# Side-chain swaps in a minibinder against FliT

Target, the flagellar protein FliT from Pseudomonadota: MTSNEMLSTYEALSELTSTMLAAARQGEWDEVASLEARCRDHIGNLQQSGPIALDEREQRAKIAIVRAILQNDARIRALAEPRLHELQQRLSHTRQGQRGMKAYHAHRL

Starting binder, 65 residues: MSLEKILKLLTYLLVILAFKANDGDPEEAFEYLKDTFKDDPELEKAFEKEKEEYKEAIEEIKKEQ

Computed backbone of the complex, before any changes:
Amino acid sequence: MTSNEMLSTYEALSELTSTMLAAARQGEWDEVASLEARCRDHIGNLQQSGPIALDEREQRAKIAIVRAILQNDARIRALAEPRLHELQQRLSHTRQGQRGMKAYHAHRL
Amino acid sequence: MSLEKILKLLTYLLVILAFKANDGDPEEAFEYLKDTFKDDPELEKAFEKEKEEYKEAIEEIKKEQ
């Protein structure tokens, strides 16, 4: 992998995570999952690559692109966590209601 | 795909990229994550809430190096 190919891979990840954020804001979580799978392909390519020499300009570009990706990732997570927590609360209230009903019935004579 | 699985995959993505940005140094990767989020109060708050999850993911990825 060349330095240009590595930087292009980071740029593709940045574009994917921007698209994922837009999808998450619209509640399109299946689309987020599809785009994340494409991110994993790019991550695999980066992980298989050995050390690549970057000049000072290329290093600054990589750091900036990665920061943008991480900020988008965190924004997606911030949208996902309240929705997951809400769904878990709904399931917990159902289970807690059923457990309360079971315990109540078990103590009735 | 469940939201719980999406969140785990997003955490893994984030930590792997932090590692790659810091030449595989786990302490530098964690500080990089912290520094990345410090200038946005909402992201900083989310980071503090989830930082133990990030530390666990860093340790998991460190074992695979």

The site is largely helical. Binder helix 1 runs from target W29 and L84, past I76 and R77, to I43 and L70. Helix 2 also covers target L70, and helix 3 reaches target A74, R75 and R77. All structures and effects described here come from models and await experimental testing. Each mutant is made from and compared with the running best, initially the starting binder.

## L3Y, L43W, E50D, Y54N

Swapping L to Y at position 3, L to W at 43, E to D at 50 and Y to N at 54 gives a poorer predicted binder. Binder L3 rests on target W29, R83 and L84, and binder L43 on target A74 and R75. Aromatic rings might crowd these spots, but the mutant cannot be placed reliably enough to tell.

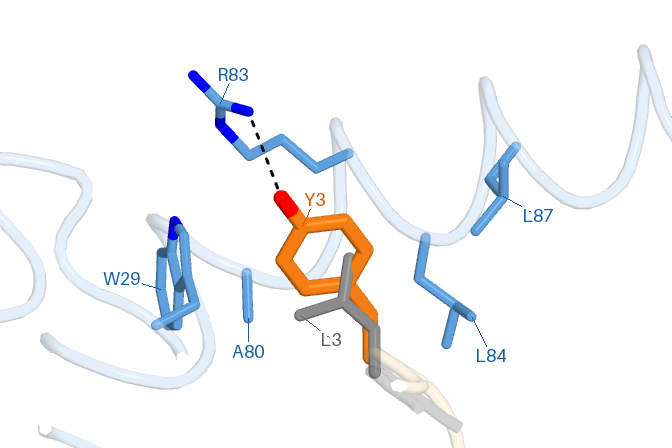
L3Y beside target W29, R83 and L84, with the old side chain gray, the new one orange and target residues blue. Throughout, dashed lines are the polar contacts of just the one model drawn; only those that persist from model to model count as bonds in the text.

## L9R, L43H

With L to R at position 9 and L to H at 43, predicted affinity decreases. Both leucines provide packing, the first against target E36. Arginine could in principle pair with that acid, but no dependable pose supports this.

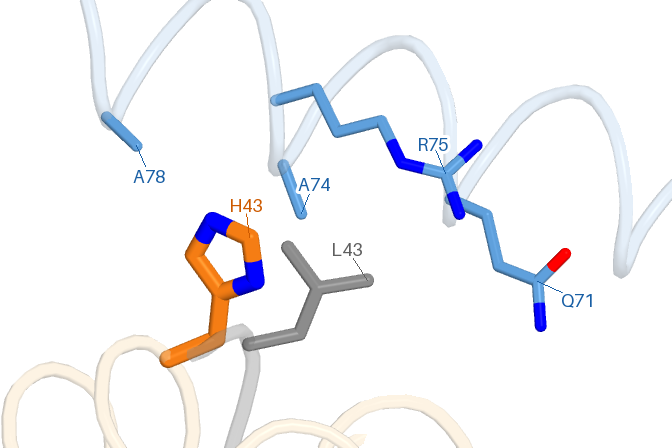
L43H near target Q71, A74 and R75.

## E4M, L14E

E to M at position 4 and L to E at 14 are together predicted to diminish binding. The mutant's placement is uncertain. Binder L14 lies against target L70 and D73, where glutamate would plausibly be buried beside a like charge.

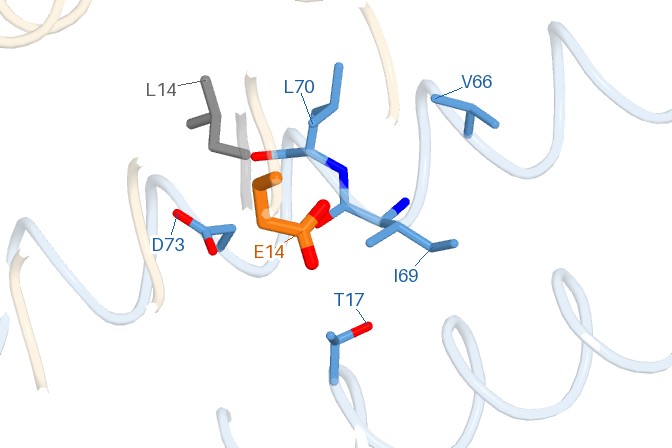
L14E, laid onto the earlier pose, near target L70 and D73.

## I6V, D35N, K49A, E53D

The combination of I to V at position 6, D to N at 35, K to A at 49 and E to D at 53 is predicted to be harmful. It shortens a side chain touching target A33 and removes the charge paired with target R67. Without a trustworthy pose, the cause stays open.

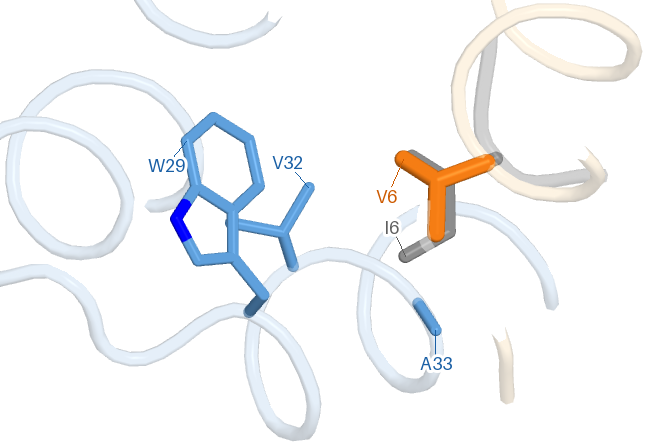
I6V near target W29, V32 and A33.

## L33K, D35L

Changing L to K at position 33 and D to L at 35 lowers predicted affinity. The new contacts are unresolved, but the pair puts a charge where leucine covered target L70 and removes the acid facing target R67.

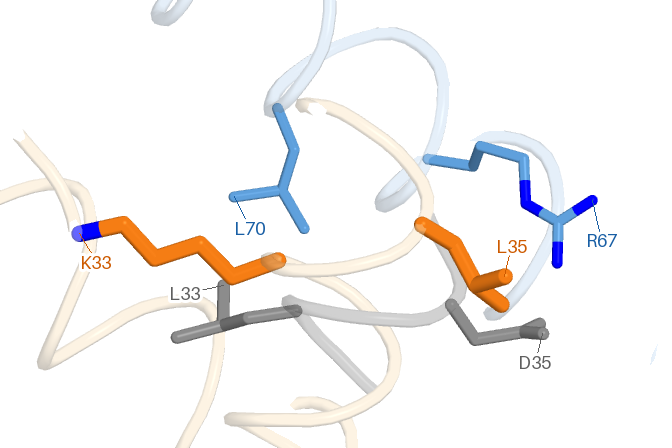
L33K and D35L near target R67 and L70.

## L14N, L43N, E53D, Y54L

L to N at positions 14 and 43, E to D at 53 and Y to L at 54 make a poorer predicted binder, with no settled pose. Binder E53 and Y54 only graze the target, so losing the leucines against target L70 and A74 seems the likelier cost.

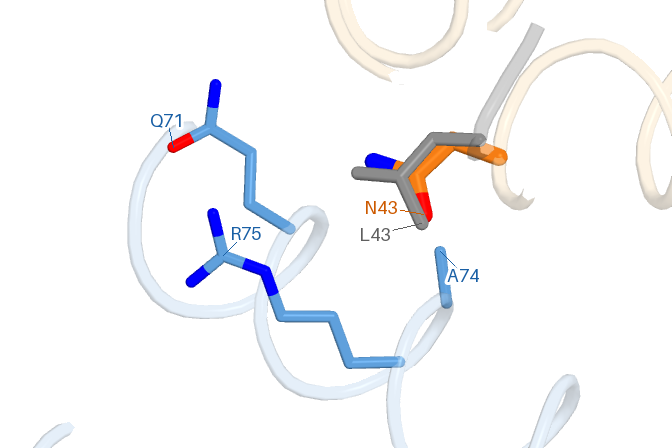
L43N near target Q71, A74 and R75.

## L10T, L13V

After L to T at position 10 and L to V at 13, predicted affinity falls. Binder L10 meets target D73, I76 and R77, and L13 meets target I43. Shorter, beta-branched residues may reach less well and destabilize the helix, though the mutant's pose is too uncertain to check.

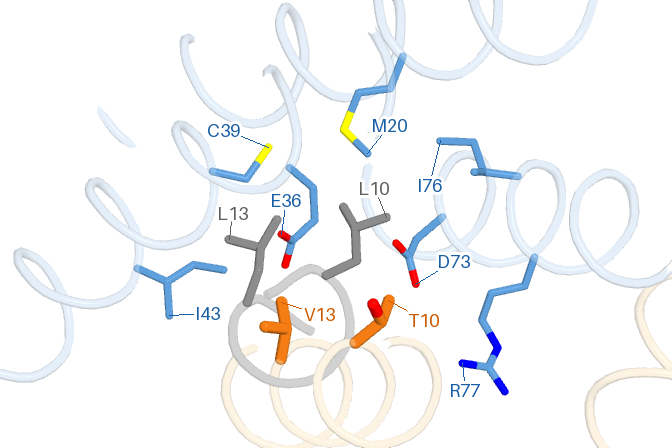
L10T and L13V near target I43, D73, I76 and R77.

## L13R, L14M

L to R at position 13 and L to M at 14 are predicted to boost binding greatly. Binder R13 keeps the leucine's contact with target I43, adds C39, and forms salt bridges with target E36 and D73. Arginine appears well suited here, since its aliphatic stem can pack while its charged tip joins two acids.

Binder M14 retains target L70 and D73 and adds A74. Elsewhere, binder D40 gains a salt bridge with target R75, while binder Y32 loses a hydrogen bond. Both swaps carry forward in the new running best.

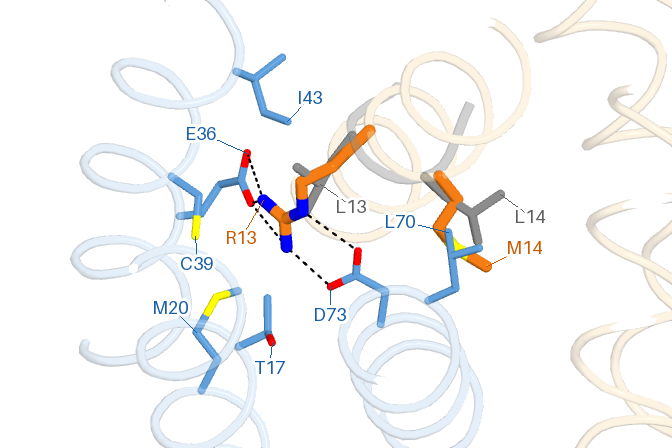
L13R and L14M among target E36, C39, I43, L70 and D73.

## M1Q, L9E, L17V, Y54M

With M to Q at position 1, L to E at 9, L to V at 17 and Y to M at 54, predicted affinity decreases sharply. Binder Q1 lets go of target A33, and binder E9 sets a like charge beside target E36. Binder V17 keeps target L70 and gains V66 but loses I43 and I69. Repulsion and thinner packing may both contribute.

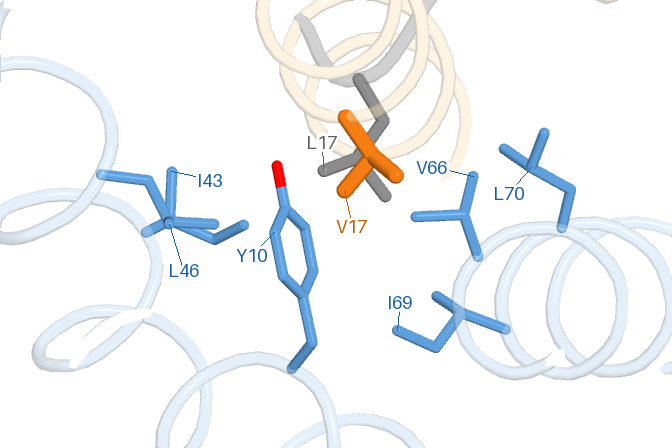
L17V near target I43, V66, I69 and L70.

## E4F, R13L

E to F at position 4 and R to L at 13 yield a much poorer predicted binder. Binder F4 touches target L84, as glutamate did, whereas L13 keeps only target I43 and loses both salt bridges. Since M14 is still present, this suggests that R13 drove much of the earlier gain, although F4 prevents a clean test.

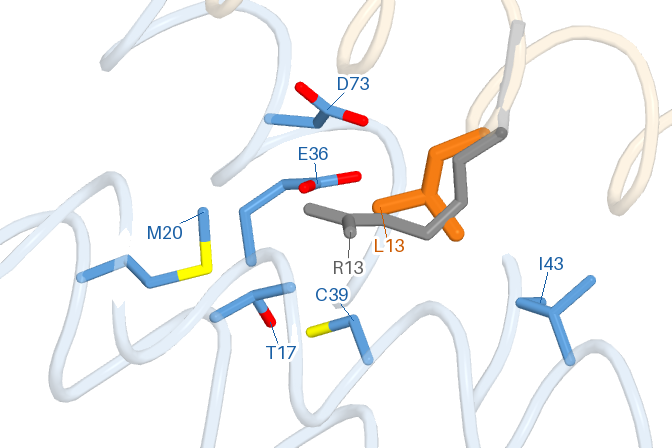
R13L near target E36, C39, I43 and D73.

## I6T, L7F, K8Q, L43E

Swapping I to T at position 6, L to F at 7, K to Q at 8 and L to E at 43 is predicted to be very harmful. Binder T6 only brushes target V32, F7 loses target A80 and E81, and position 8 still lacks a stable contact. Binder E43 trades packing on target Q71, A74 and R75 for a salt bridge with R75, which apparently cannot offset the combined losses.

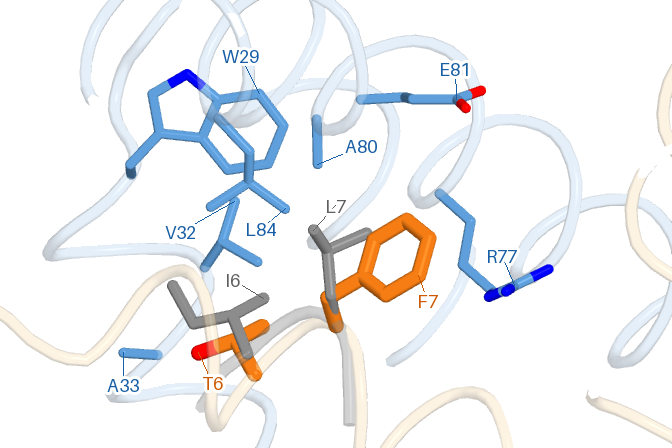
L7F and I6T near target V32, R77, A80 and L84.

## L3Y, L10A, T11D, T36D

L to Y at position 3, L to A at 10, and T to D at 11 and 36 are predicted to diminish binding severely. No reliable pose emerges. Alanine probably leaves a gap over target I76, and the aspartates replace threonines that hydrogen-bond to target R77 and cover target L70, respectively.

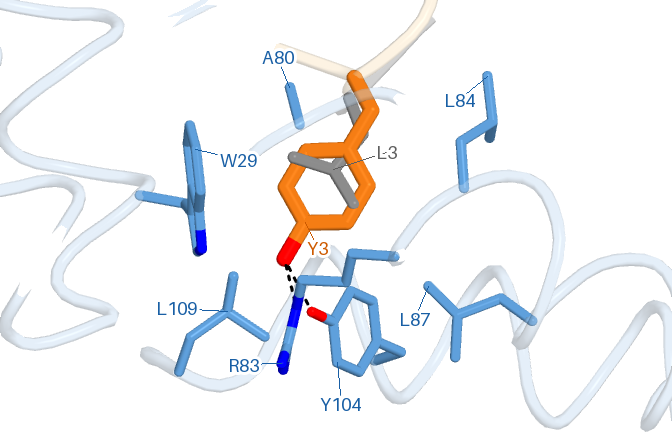
L3Y near target W29, R83, L84 and L87.

## I6L, A21E, G24N, I61L

With I to L at position 6, A to E at 21, G to N at 24 and I to L at 61, predicted affinity increases. Binder L6 extends its packing from target V32 to W29 and E36. Binder E21 forms a salt bridge with target K62 and lies against V66, where alanine had no lasting contact. Positions 24 and 61 still make no stable contact, so the first two swaps are the likelier contributors. All four enter the running best.

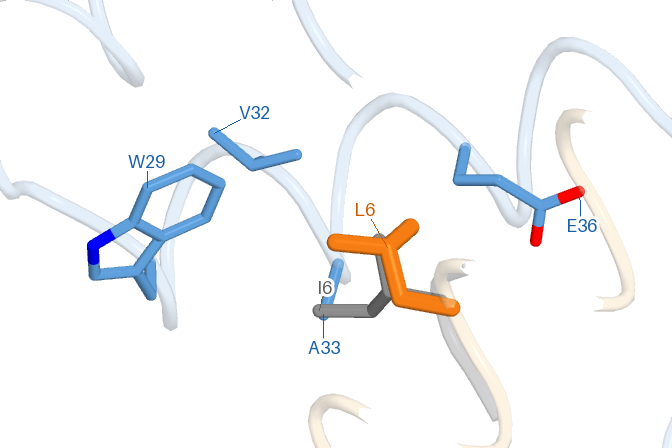
I6L beside target W29, V32 and E36.

## L7Q, K20E, Y32R, E50Q

L to Q at position 7, K to E at 20, Y to R at 32 and E to Q at 50 produce a far poorer predicted binder. The pose shifts, and binder Q7 only skims the leucine's patch on target R77, A80, E81 and L84. Binder E20 loses the hydrogen bond to the target L46 backbone, and R32 leaves target L70 to face the like charge of R67. Binder Q50 reduces a salt bridge with target R77 to a hydrogen bond. Any of these could contribute.

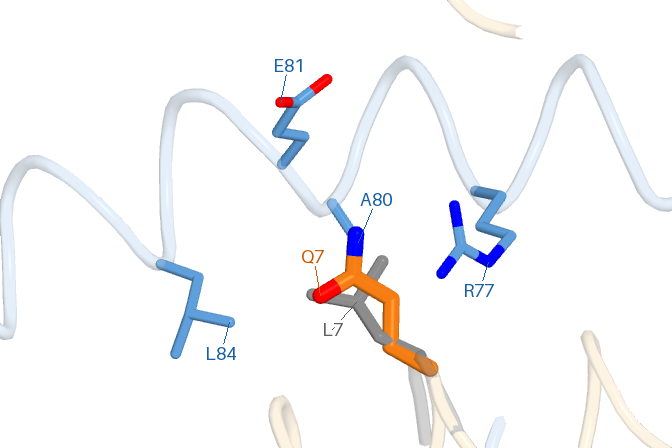
L7Q near target R77, A80, E81 and L84.

## D40I, E53D

D to I at position 40 and E to D at 53 leave predicted affinity about the same. Binder I40 exchanges a salt bridge with target R75 for packing on Q71, perhaps an even trade. Binder D53 still pairs with target R77 but sits near the like charge of E81. Neither swap is kept.

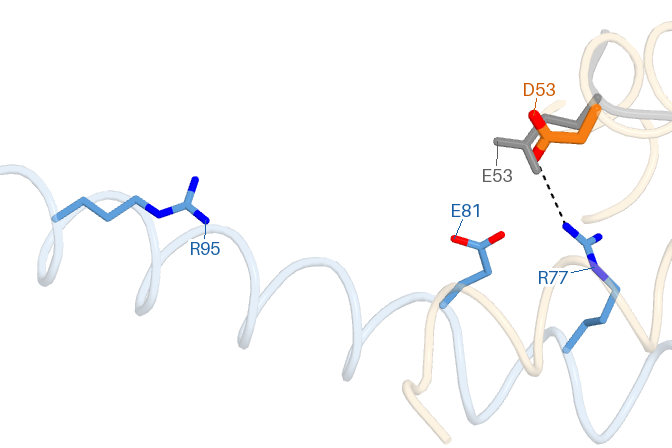
E53D near target R77 and E81.

## E60L, E64D

E to L at position 60 and E to D at 64 are predicted to be harmless. Binder E60 only grazes target M101, and neither replacement holds a contact, consistent with both lying outside the main interface. The running best stands.

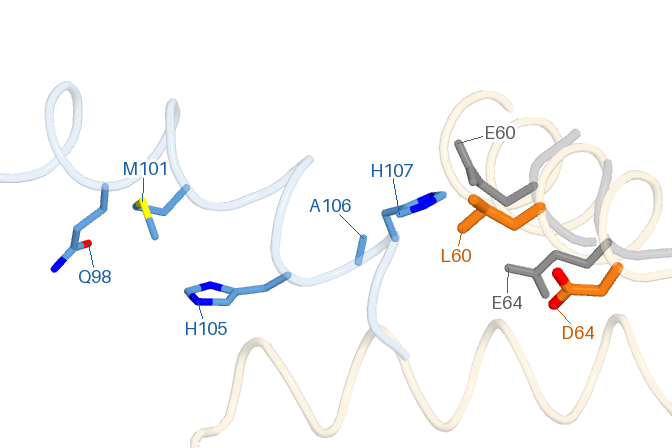
E60L and E64D with target Q98, M101 and H105.

## Y12R, K20Y

Y to R at position 12 and K to Y at 20 make little difference to predicted binding. Binder R12 gives up contact with target M101. Binder Y20 loses the hydrogen bond to target L46 but packs against L46 and Q47, which may compensate. These swaps are not retained.

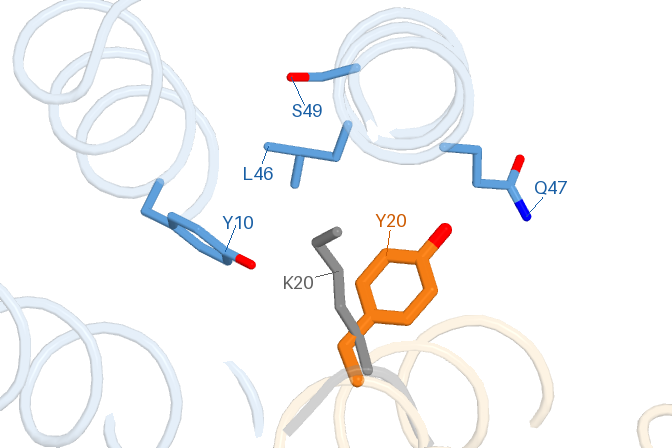
K20Y near target L46 and Q47.

## Overall best design

The overall best is a far better predicted binder than the start and has a confidently modelled interface. It carries I6L, L13R, L14M, A21E, G24N and I61L.

Final binder: MSLEKLLKLLTYRMVILAFKENDNDPEEAFEYLKDTFKDDPELEKAFEKEKEEYKEAIEELKKEQ

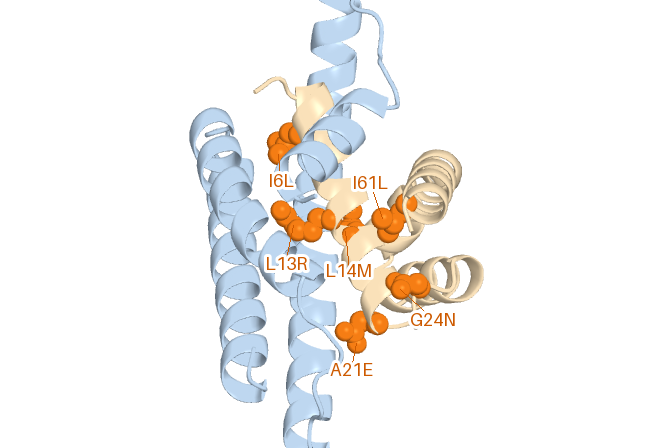
The final complex, with the target pale blue, the binder pale orange and side chains that differ from the start as orange spheres.

## What FliT wants from a binder

Because swaps came in groups, single-position preferences are inferences. The predictions favor a nonpolar face on binder helix 1, with leucines at 3, 6, 7, 10 and 17 and methionine at 14, spanning target W29, L84, I76 and L70. Within that face they favor arginine at binder position 13, bridging target E36 and D73.

Binder Y32, L33 and F37 add cover over target L70, and binder L43 over target A74. At the edges, the favored design pairs binder acids at 21 and 35 with target K62 and R67, and those at 50 and 53 with target R77. Binder positions 12, 40, 60 and 64 appear tolerant.

The predictions argue against shrinking the packing leucines or making them polar, position 13 aside, and against aromatic replacements at binder 3, 7 and 43. They also disfavor acids beside target E36 or D73 and a positive charge beside target R67.